Designing a minibinder for a bacterial hemerythrin-like protein

The target is a bacterial hemerythrin-like domain-containing protein, or possibly one domain of it. Its site consists of a loop and two helical stretches, and the binder is a helical miniprotein of 64 residues.

Target sequence: MDMKTLLEHMQAHHGRCDQLYADGENFLLDEQIEEGLESIKSFLNEMERHFQMEETVLFPTFEEISGMRQGPTQVMRMEHQQMRNLLARMSEAVSSGDREEILEVGETMMILMQQHNVKEEGILYPMADQHLASYREELIERMDAVAIPA

Starting binder: MSKYEELLKIMEKVAKELGMSEEDAEEAIEKAIYAYLLNDPDDLEKFARTIMKKFFKEIKERNQ

Predicted starting complex, target first:
């Protein structure tokens, strides 16, 4: 079996996050509030796990091996912080059960995610696959082990 | 072909056309990738040519 690329692995995780939000949105629009809030909580957790996979494993390894410390990964970290601001608003809305706020923030969040993900999938992940080819399996294993504290 | 591979190919071609040293080309390409991610331009070829010429000029001015 051919080994999965970093692009394939991370793109699949982008898809998982997208699906969690879409499921939550659909539940909330259908007035299934408890199921909706649970799916949105899962989305929030998986997004932070995704950022941690990149910020603690992928980006530092890329920076060390490539020598590009002030380049593409810095842009991605900056965009992560913009997205975290929206995720924090969404998290507060989940705690208060505010369906309309979740959906309002979600519209903006999905636009930012699409723009961010296109950059990673088109530029960063292919670049990482070229620079980190011999580390690919190790990095995927390490990223899969990332957990968010309870 | 990824957008990264396409962009890199164009930038390497432009660096060669401009007669840049390998060291200067590497510096300019790294900066150009950063600029690409900040600006997300529509026209890859036009962006790569414009930005590589800009950085080539800046590097030449720094070395004077």
């Amino acid at each position: 079996m051919d080994m999965k690329t970093l692009l394939e692995h991370m793109q699949a995780h982008h898809g998982r996050c997208d699906q969690l939000y879409a499921d939550g949105e659909n539940f909330l629009l259908d007035e299934q509030i408890e199921e909706g809030l649970e799916s949105i909580k899962s989305f929030l957790n998986e997004m932070e796990r995704h950022f941690q996979m990149e910020e603690t494993v992928l980006f530092p390894t890329f920076e060390e091996i490539s020598g590009m410390r002030q380049g593409p990964t810095q842009v991605m970290r900056m965009e992560h912080q913009q997205m975290r601001n929206l995720l924090a608003r969404m998290s507060e809305a989940v705690s208060s059960g505010d369906r309309e706020e979740i959906l309002e923030v979600g519209e903006t969040m999905m636009i930012l995610m699409q723009q961010h993900n296109v950059k990673e999938e088109g530029i960063l992940y292919p670049m990482a696959d070229q620079h980190l080819a011999s580390y690919r399996e190790e990095l995927i294993e390490r990223m899969d082990a990332v957990a968010i504290p309870a | 072909m990824s957008k990264y591979e396409e962009l890199l190919k164009i930038m390497e071609k432009v660096a060669k056309e401009l007669g840049m040293s390998e060291e200067d080309a590497e510096e300019a390409i790294e900066k150009a990738i950063y600029a690409y991610l900040l600006n997300d331009p529509d026209d890859l070829e036009k962006f790569a040519r414009t930005i590589m010429k800009k950085f080539f000029k800046e590097i030449k001015e720094r070395n004077q």

All structures and binding outcomes here come from computation, not experiment. Each mutant is compared with the template, meaning the best design so far.

Q: What do E30I and Y34F together do to the strength of the complex?

A: They are predicted to weaken it greatly. In the binder's second helix, Glu30 lies against target Met68, and Tyr34 against target Gly71 and Val75. Both replacements remove polar groups, and the mutant finds no reliable placement. Either could be responsible.

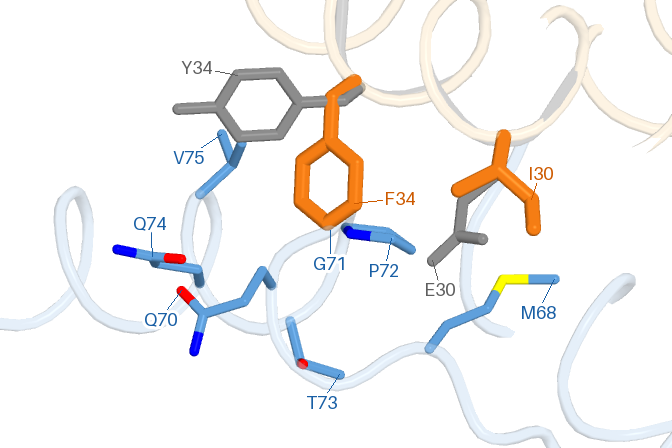
E30I and Y34F overlaid on the template's pose near target Met68, Gly71 and Val75, with old side chains gray, new ones orange and target residues blue. Throughout, dashed lines are the polar contacts of just the one model drawn; only those that persist from model to model count as bonds in the text.

Q: Should Y4I with L37E be considered a gain-of-binding mutant?

A: No, it loses much of its predicted binding and has no dependable pose. Tyr4, in the binder's first helix, covers target Ile123, Pro126, Met127 and Gln130. Binder Leu37 nestles among target Pro72, Val75, Lys119 and Ile123. Losing the ring and putting a charge in greasy surroundings are both plausible costs.

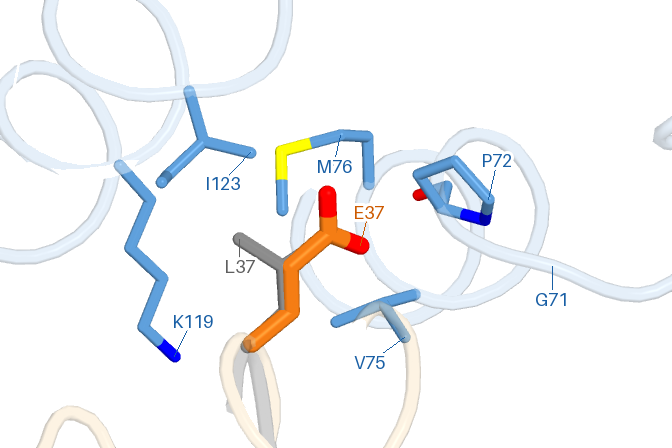
L37E overlaid on the template's pose, with target Pro72, Val75, Lys119 and Ile123.

Q: Does the mutant with E5M and Y34D hold on to the target more tightly?

A: Seemingly not; its modelled grip loosens sharply, leaving its placement uncertain. Binder Glu5 has no lasting target contact, so suspicion falls on the short, charged aspartate replacing the ring beside target Val75, though the pair cannot prove it.

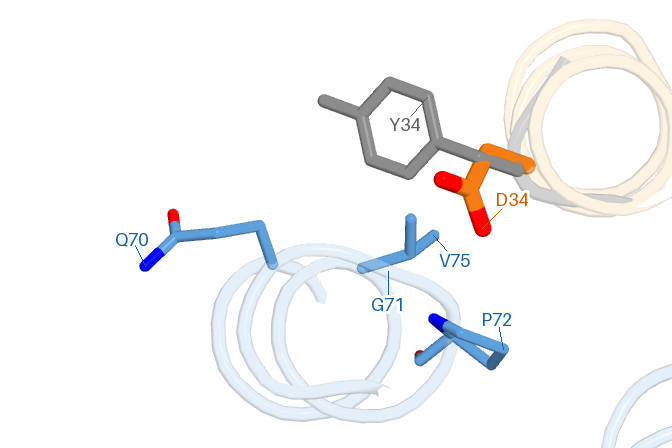
Y34D with target Gln70, Gly71, Pro72 and Val75.

Q: Imagine a binder that differs from the template only by Y4R and E30R. How would its affinity compare?

A: Its predicted affinity is far lower, and no convincing pose emerges. Arginine may be a poor substitute for the ring on target Ile123, Pro126 and Met127, while the other replacement reverses the charge beside target Met68. Their effects cannot be separated.

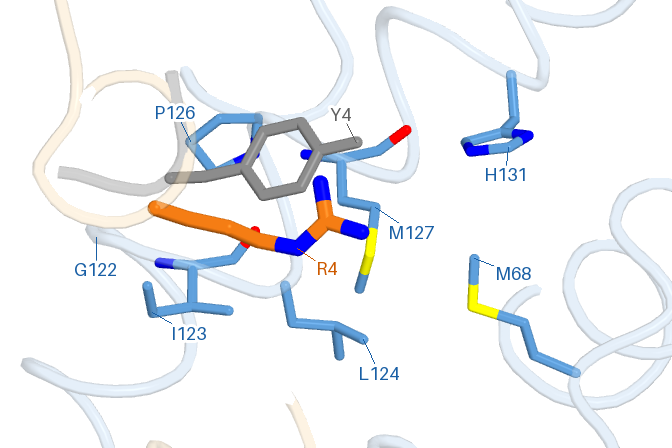
Y4R overlaid on the template's pose, with target Ile123, Pro126 and Met127.

Q: What does E5Q do to the strength of the complex?

A: Nothing notable, by prediction. Neither glutamate nor glutamine at this first-helix position keeps steady contact with the target, which may be why the charge matters little here. The template stays.

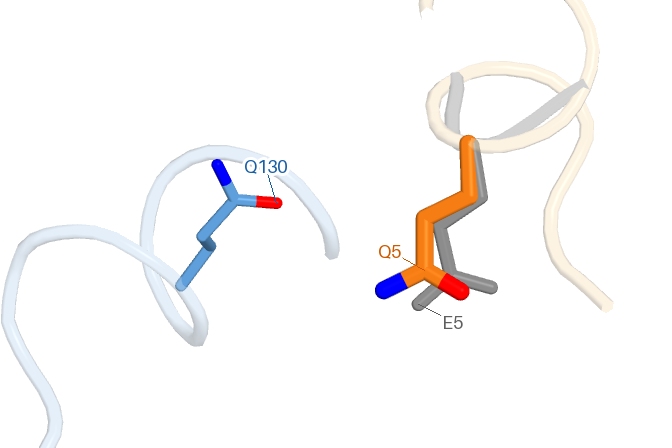
E5Q with target Gln130.

Q: Does I33Y with L38I count as a gain-of-binding mutant?

A: No, predicted binding falls steeply, with no settled pose. In the binder's second helix, Ile33 meets target Met127 and Leu38 meets target Val75. Extra bulk at the first position or altered branching at the second could spoil the fit.

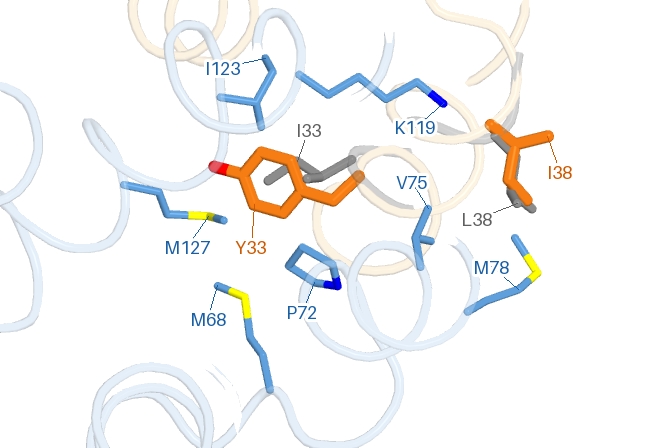
I33Y and L38I overlaid on the template's pose, with target Val75 and Met127.

Q: Does the mutant with K3E and I10A grip the target more tightly?

A: Seemingly yes, in the model, and both replacements enter the template. Binder Glu3 rests on target Gly122 and Ile123 just as lysine does, and position 10, also in the first helix, has no steady contact before or after. The contacts explain neither the gain nor which replacement supplies it.

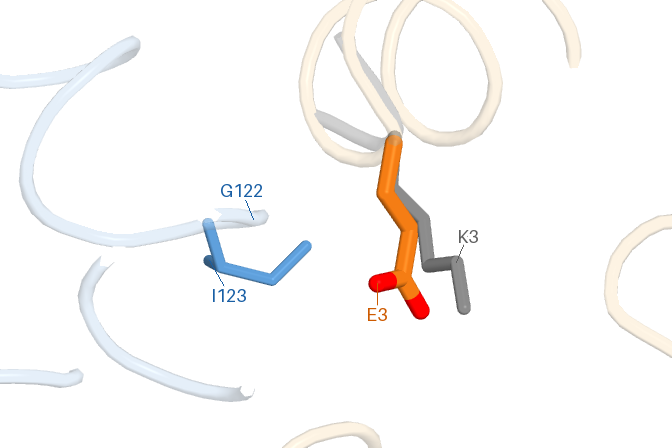
K3E with target Gly122 and Ile123.

Q: Suppose only L37Q is added to the template. How would affinity compare?

A: It is expected to be far lower, and the binder has no trustworthy placement. Leucine here contacts target Pro72, Val75, Lys119 and Ile123. Glutamine is similar in size but polar, suggesting that this patch needs a hydrophobic partner.

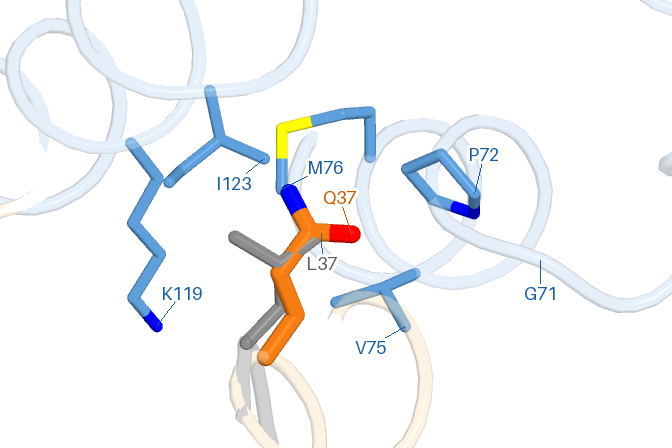
L37Q with target Pro72, Val75, Lys119 and Ile123.

Q: What do Y4F and L7F do to the strength of the complex?

A: They weaken it greatly in the prediction, leaving the pose unresolved. In this template, binder Tyr4 hydrogen-bonds to target Gln130, while binder Leu7 only grazes target Ile123. Losing the tyrosine hydroxyl may cost that bond, or a larger ring at position 7 may crowd its neighbours.

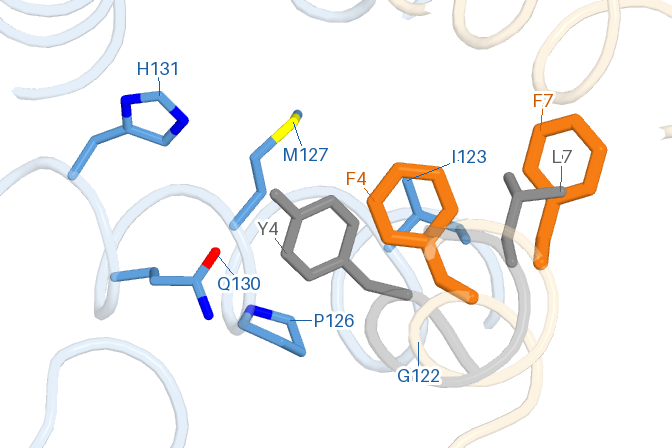
Y4F and L7F overlaid on the template's pose, with target Ile123, Pro126, Met127 and Gln130.

Q: Should L37E alone be considered a gain-of-binding mutant?

A: No, it suffers a large predicted loss and cannot be placed reliably. Although target Lys119 is nearby, glutamate probably pays heavily for shedding water among target Pro72, Val75 and Ile123. This replacement could by itself account for the earlier loss with Y4I.

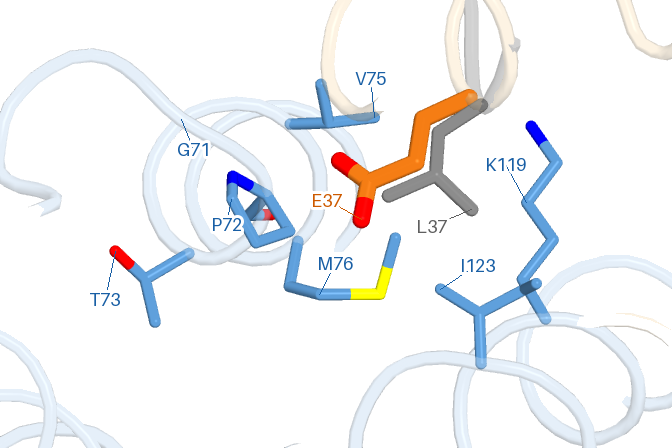
L37E overlaid on the template's pose, with target Pro72, Val75, Lys119 and Ile123.

Q: Does the E30D mutant hold the target more tightly?

A: Seemingly not; its computed grip stays similar. The shorter aspartate keeps both the charge and the contact with target Met68, which appears sufficient in this template. Glutamate is retained.

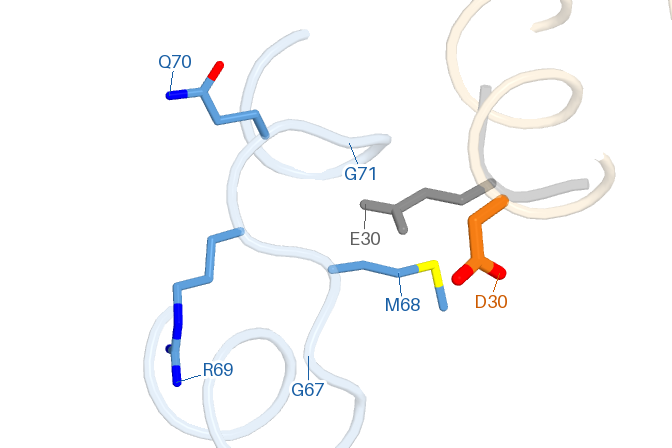
E30D with the target loop from Gly67 to Gly71.

Q: Imagine the template changed only by Y34K. How would its affinity compare?

A: Predicted affinity is higher, and this mutant becomes the template. Lysine keeps tyrosine's contacts with target Gly71 and Val75 and adds a hydrogen bond to target Gln74. Binder Glu30 also gains a bond to the backbone of target Gln70. Lysine's long carbon chain probably does the ring's packing job while its tip reaches a polar partner.

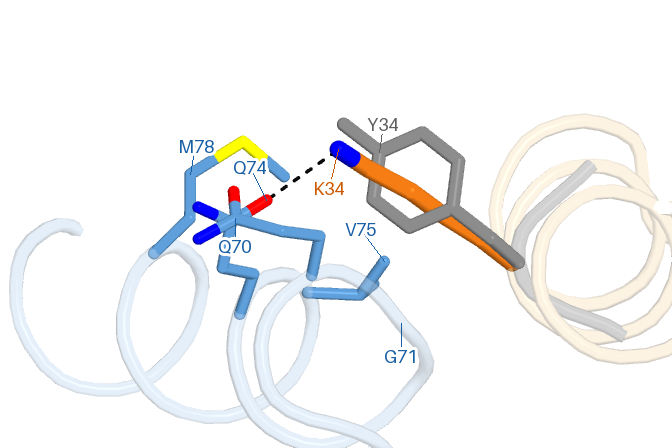
Y34K with target Gln70, Gly71, Gln74 and Val75.

Q: What do L37V and D40P do to the strength of the complex?

A: They are predicted to strengthen it, and both are carried forward. Binder Val37 keeps target Pro72, Val75 and Ile123, adds Met76, and preserves the backbone hydrogen bond to Lys119 while no longer packing against it. Pro40, in a binder loop, now leans on Lys119, whereas aspartate has no steady contact. Binder Glu30 and Lys34 also settle against target Gln70 and Gln74, respectively. A smaller hydrophobe and a stiffer loop may allow closer seating, but neither earns the credit alone.

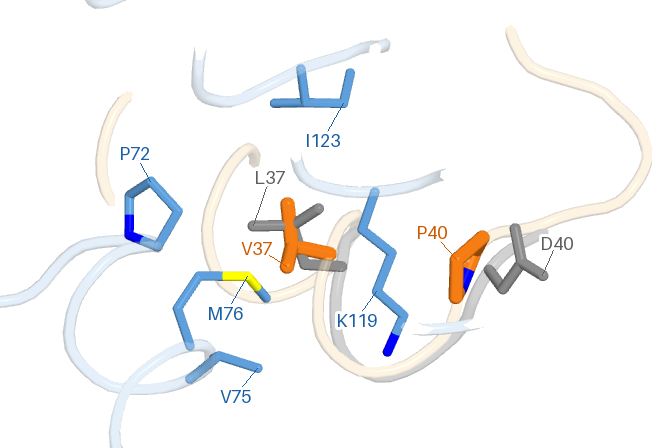
L37V and D40P with target Pro72, Val75, Met76, Lys119 and Ile123.

Q: Is L38W a gain-of-binding mutant?

A: No, it loses predicted binding. Tryptophan keeps leucine's contact with target Val75 and reaches Met78, but binder Glu30 loses its hydrogen bond to the backbone of target Gly71. The bulky ring may nudge the helix out of position.

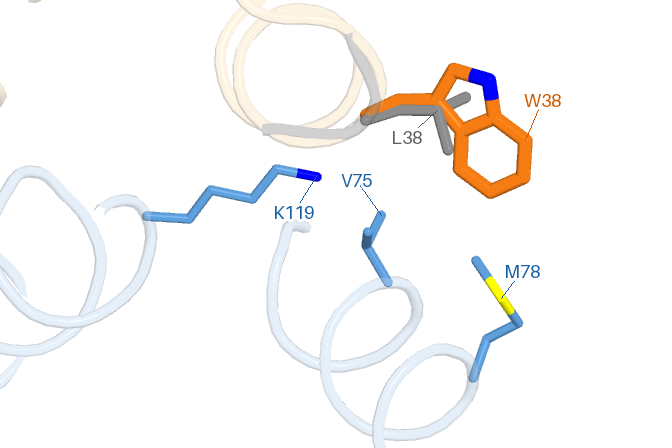
L38W with target Val75, Met78 and Lys119.

Q: Does the mutant with E5M and E30D hold on more tightly?

A: Seemingly not; its modelled grip loosens. In this template, binder Glu5 hydrogen-bonds to target Gln130, which methionine merely brushes. Binder Glu30 bonds to the backbone of target Arg69, Gln70 and Gly71, whereas aspartate keeps only the Met68 contact. Binder Lys34 gains contact and a backbone bond with target Gln70 but stops packing against Gln74, and binder Val37 loses target Met76. Glutamate's reach may matter now that the loop is engaged, although E5M could share the blame.

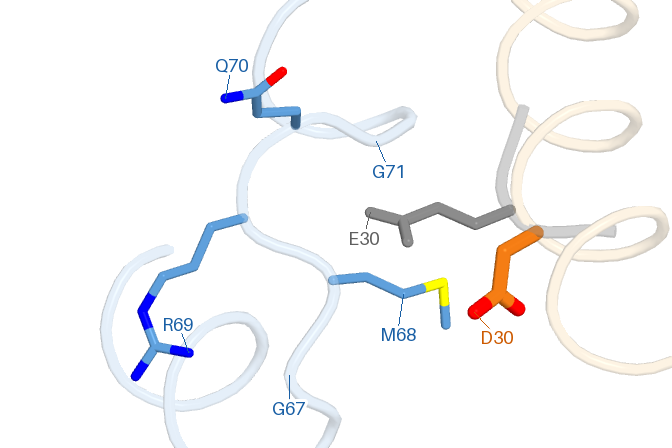
E30D with target Met68, Arg69, Gln70 and Gly71.

Q: Suppose the only replacement is E30V. How would affinity compare?

A: It is predicted to be far lower, with no reliable pose. Valine lacks the carboxylate that binder Glu30 offers to the backbone of target Arg69, Gln70 and Gly71. That loss is the likely cause, and it fits the earlier mutants containing isoleucine or arginine here.

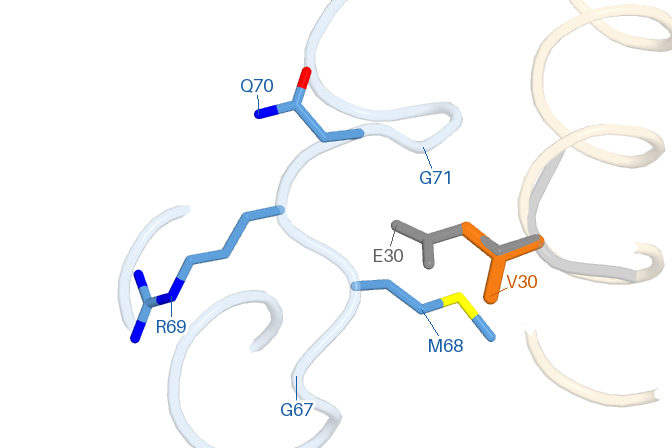
E30V overlaid on the template's pose, with the target loop from Gly67 to Gly71.

The best design overall carries K3E, I10A, Y34K, L37V and D40P. It is predicted to bind far better than the start, with a confidently modelled interface.

Final binder: MSEYEELLKAMEKVAKELGMSEEDAEEAIEKAIKAYVLNPPDDLEKFARTIMKKFFKEIKERNQ

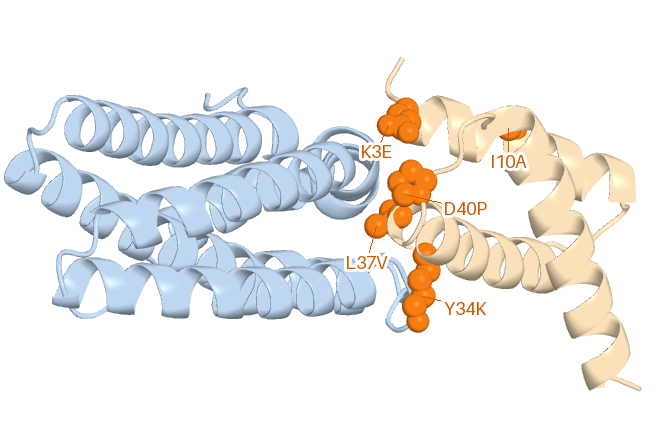
The final complex, with the target pale blue, the binder pale orange and side chains that differ from the start as orange spheres.

The predictions favor a hydrophobic centre with polar edges. Binder position 37 needs a compact hydrophobe among target Pro72, Val75, Met76 and Ile123, supported by Ile33, Tyr36, Leu38 and Pro40 of the binder. Binder Tyr4 spans target Ile123, Pro126, Met127 and Gln130 and forms a backbone hydrogen bond with Gly122, although its side chain is never tested alone.

At the edges, the models favor an acid at binder position 30, preferably glutamate, for the target loop's backbone, and lysine at 34 for target Gln74 and Val75. Binder Glu5 adds a bond to target Gln130. They disfavor glutamine or glutamate at 37, tryptophan at 38, and replacing the acid at 30 with a hydrophobe.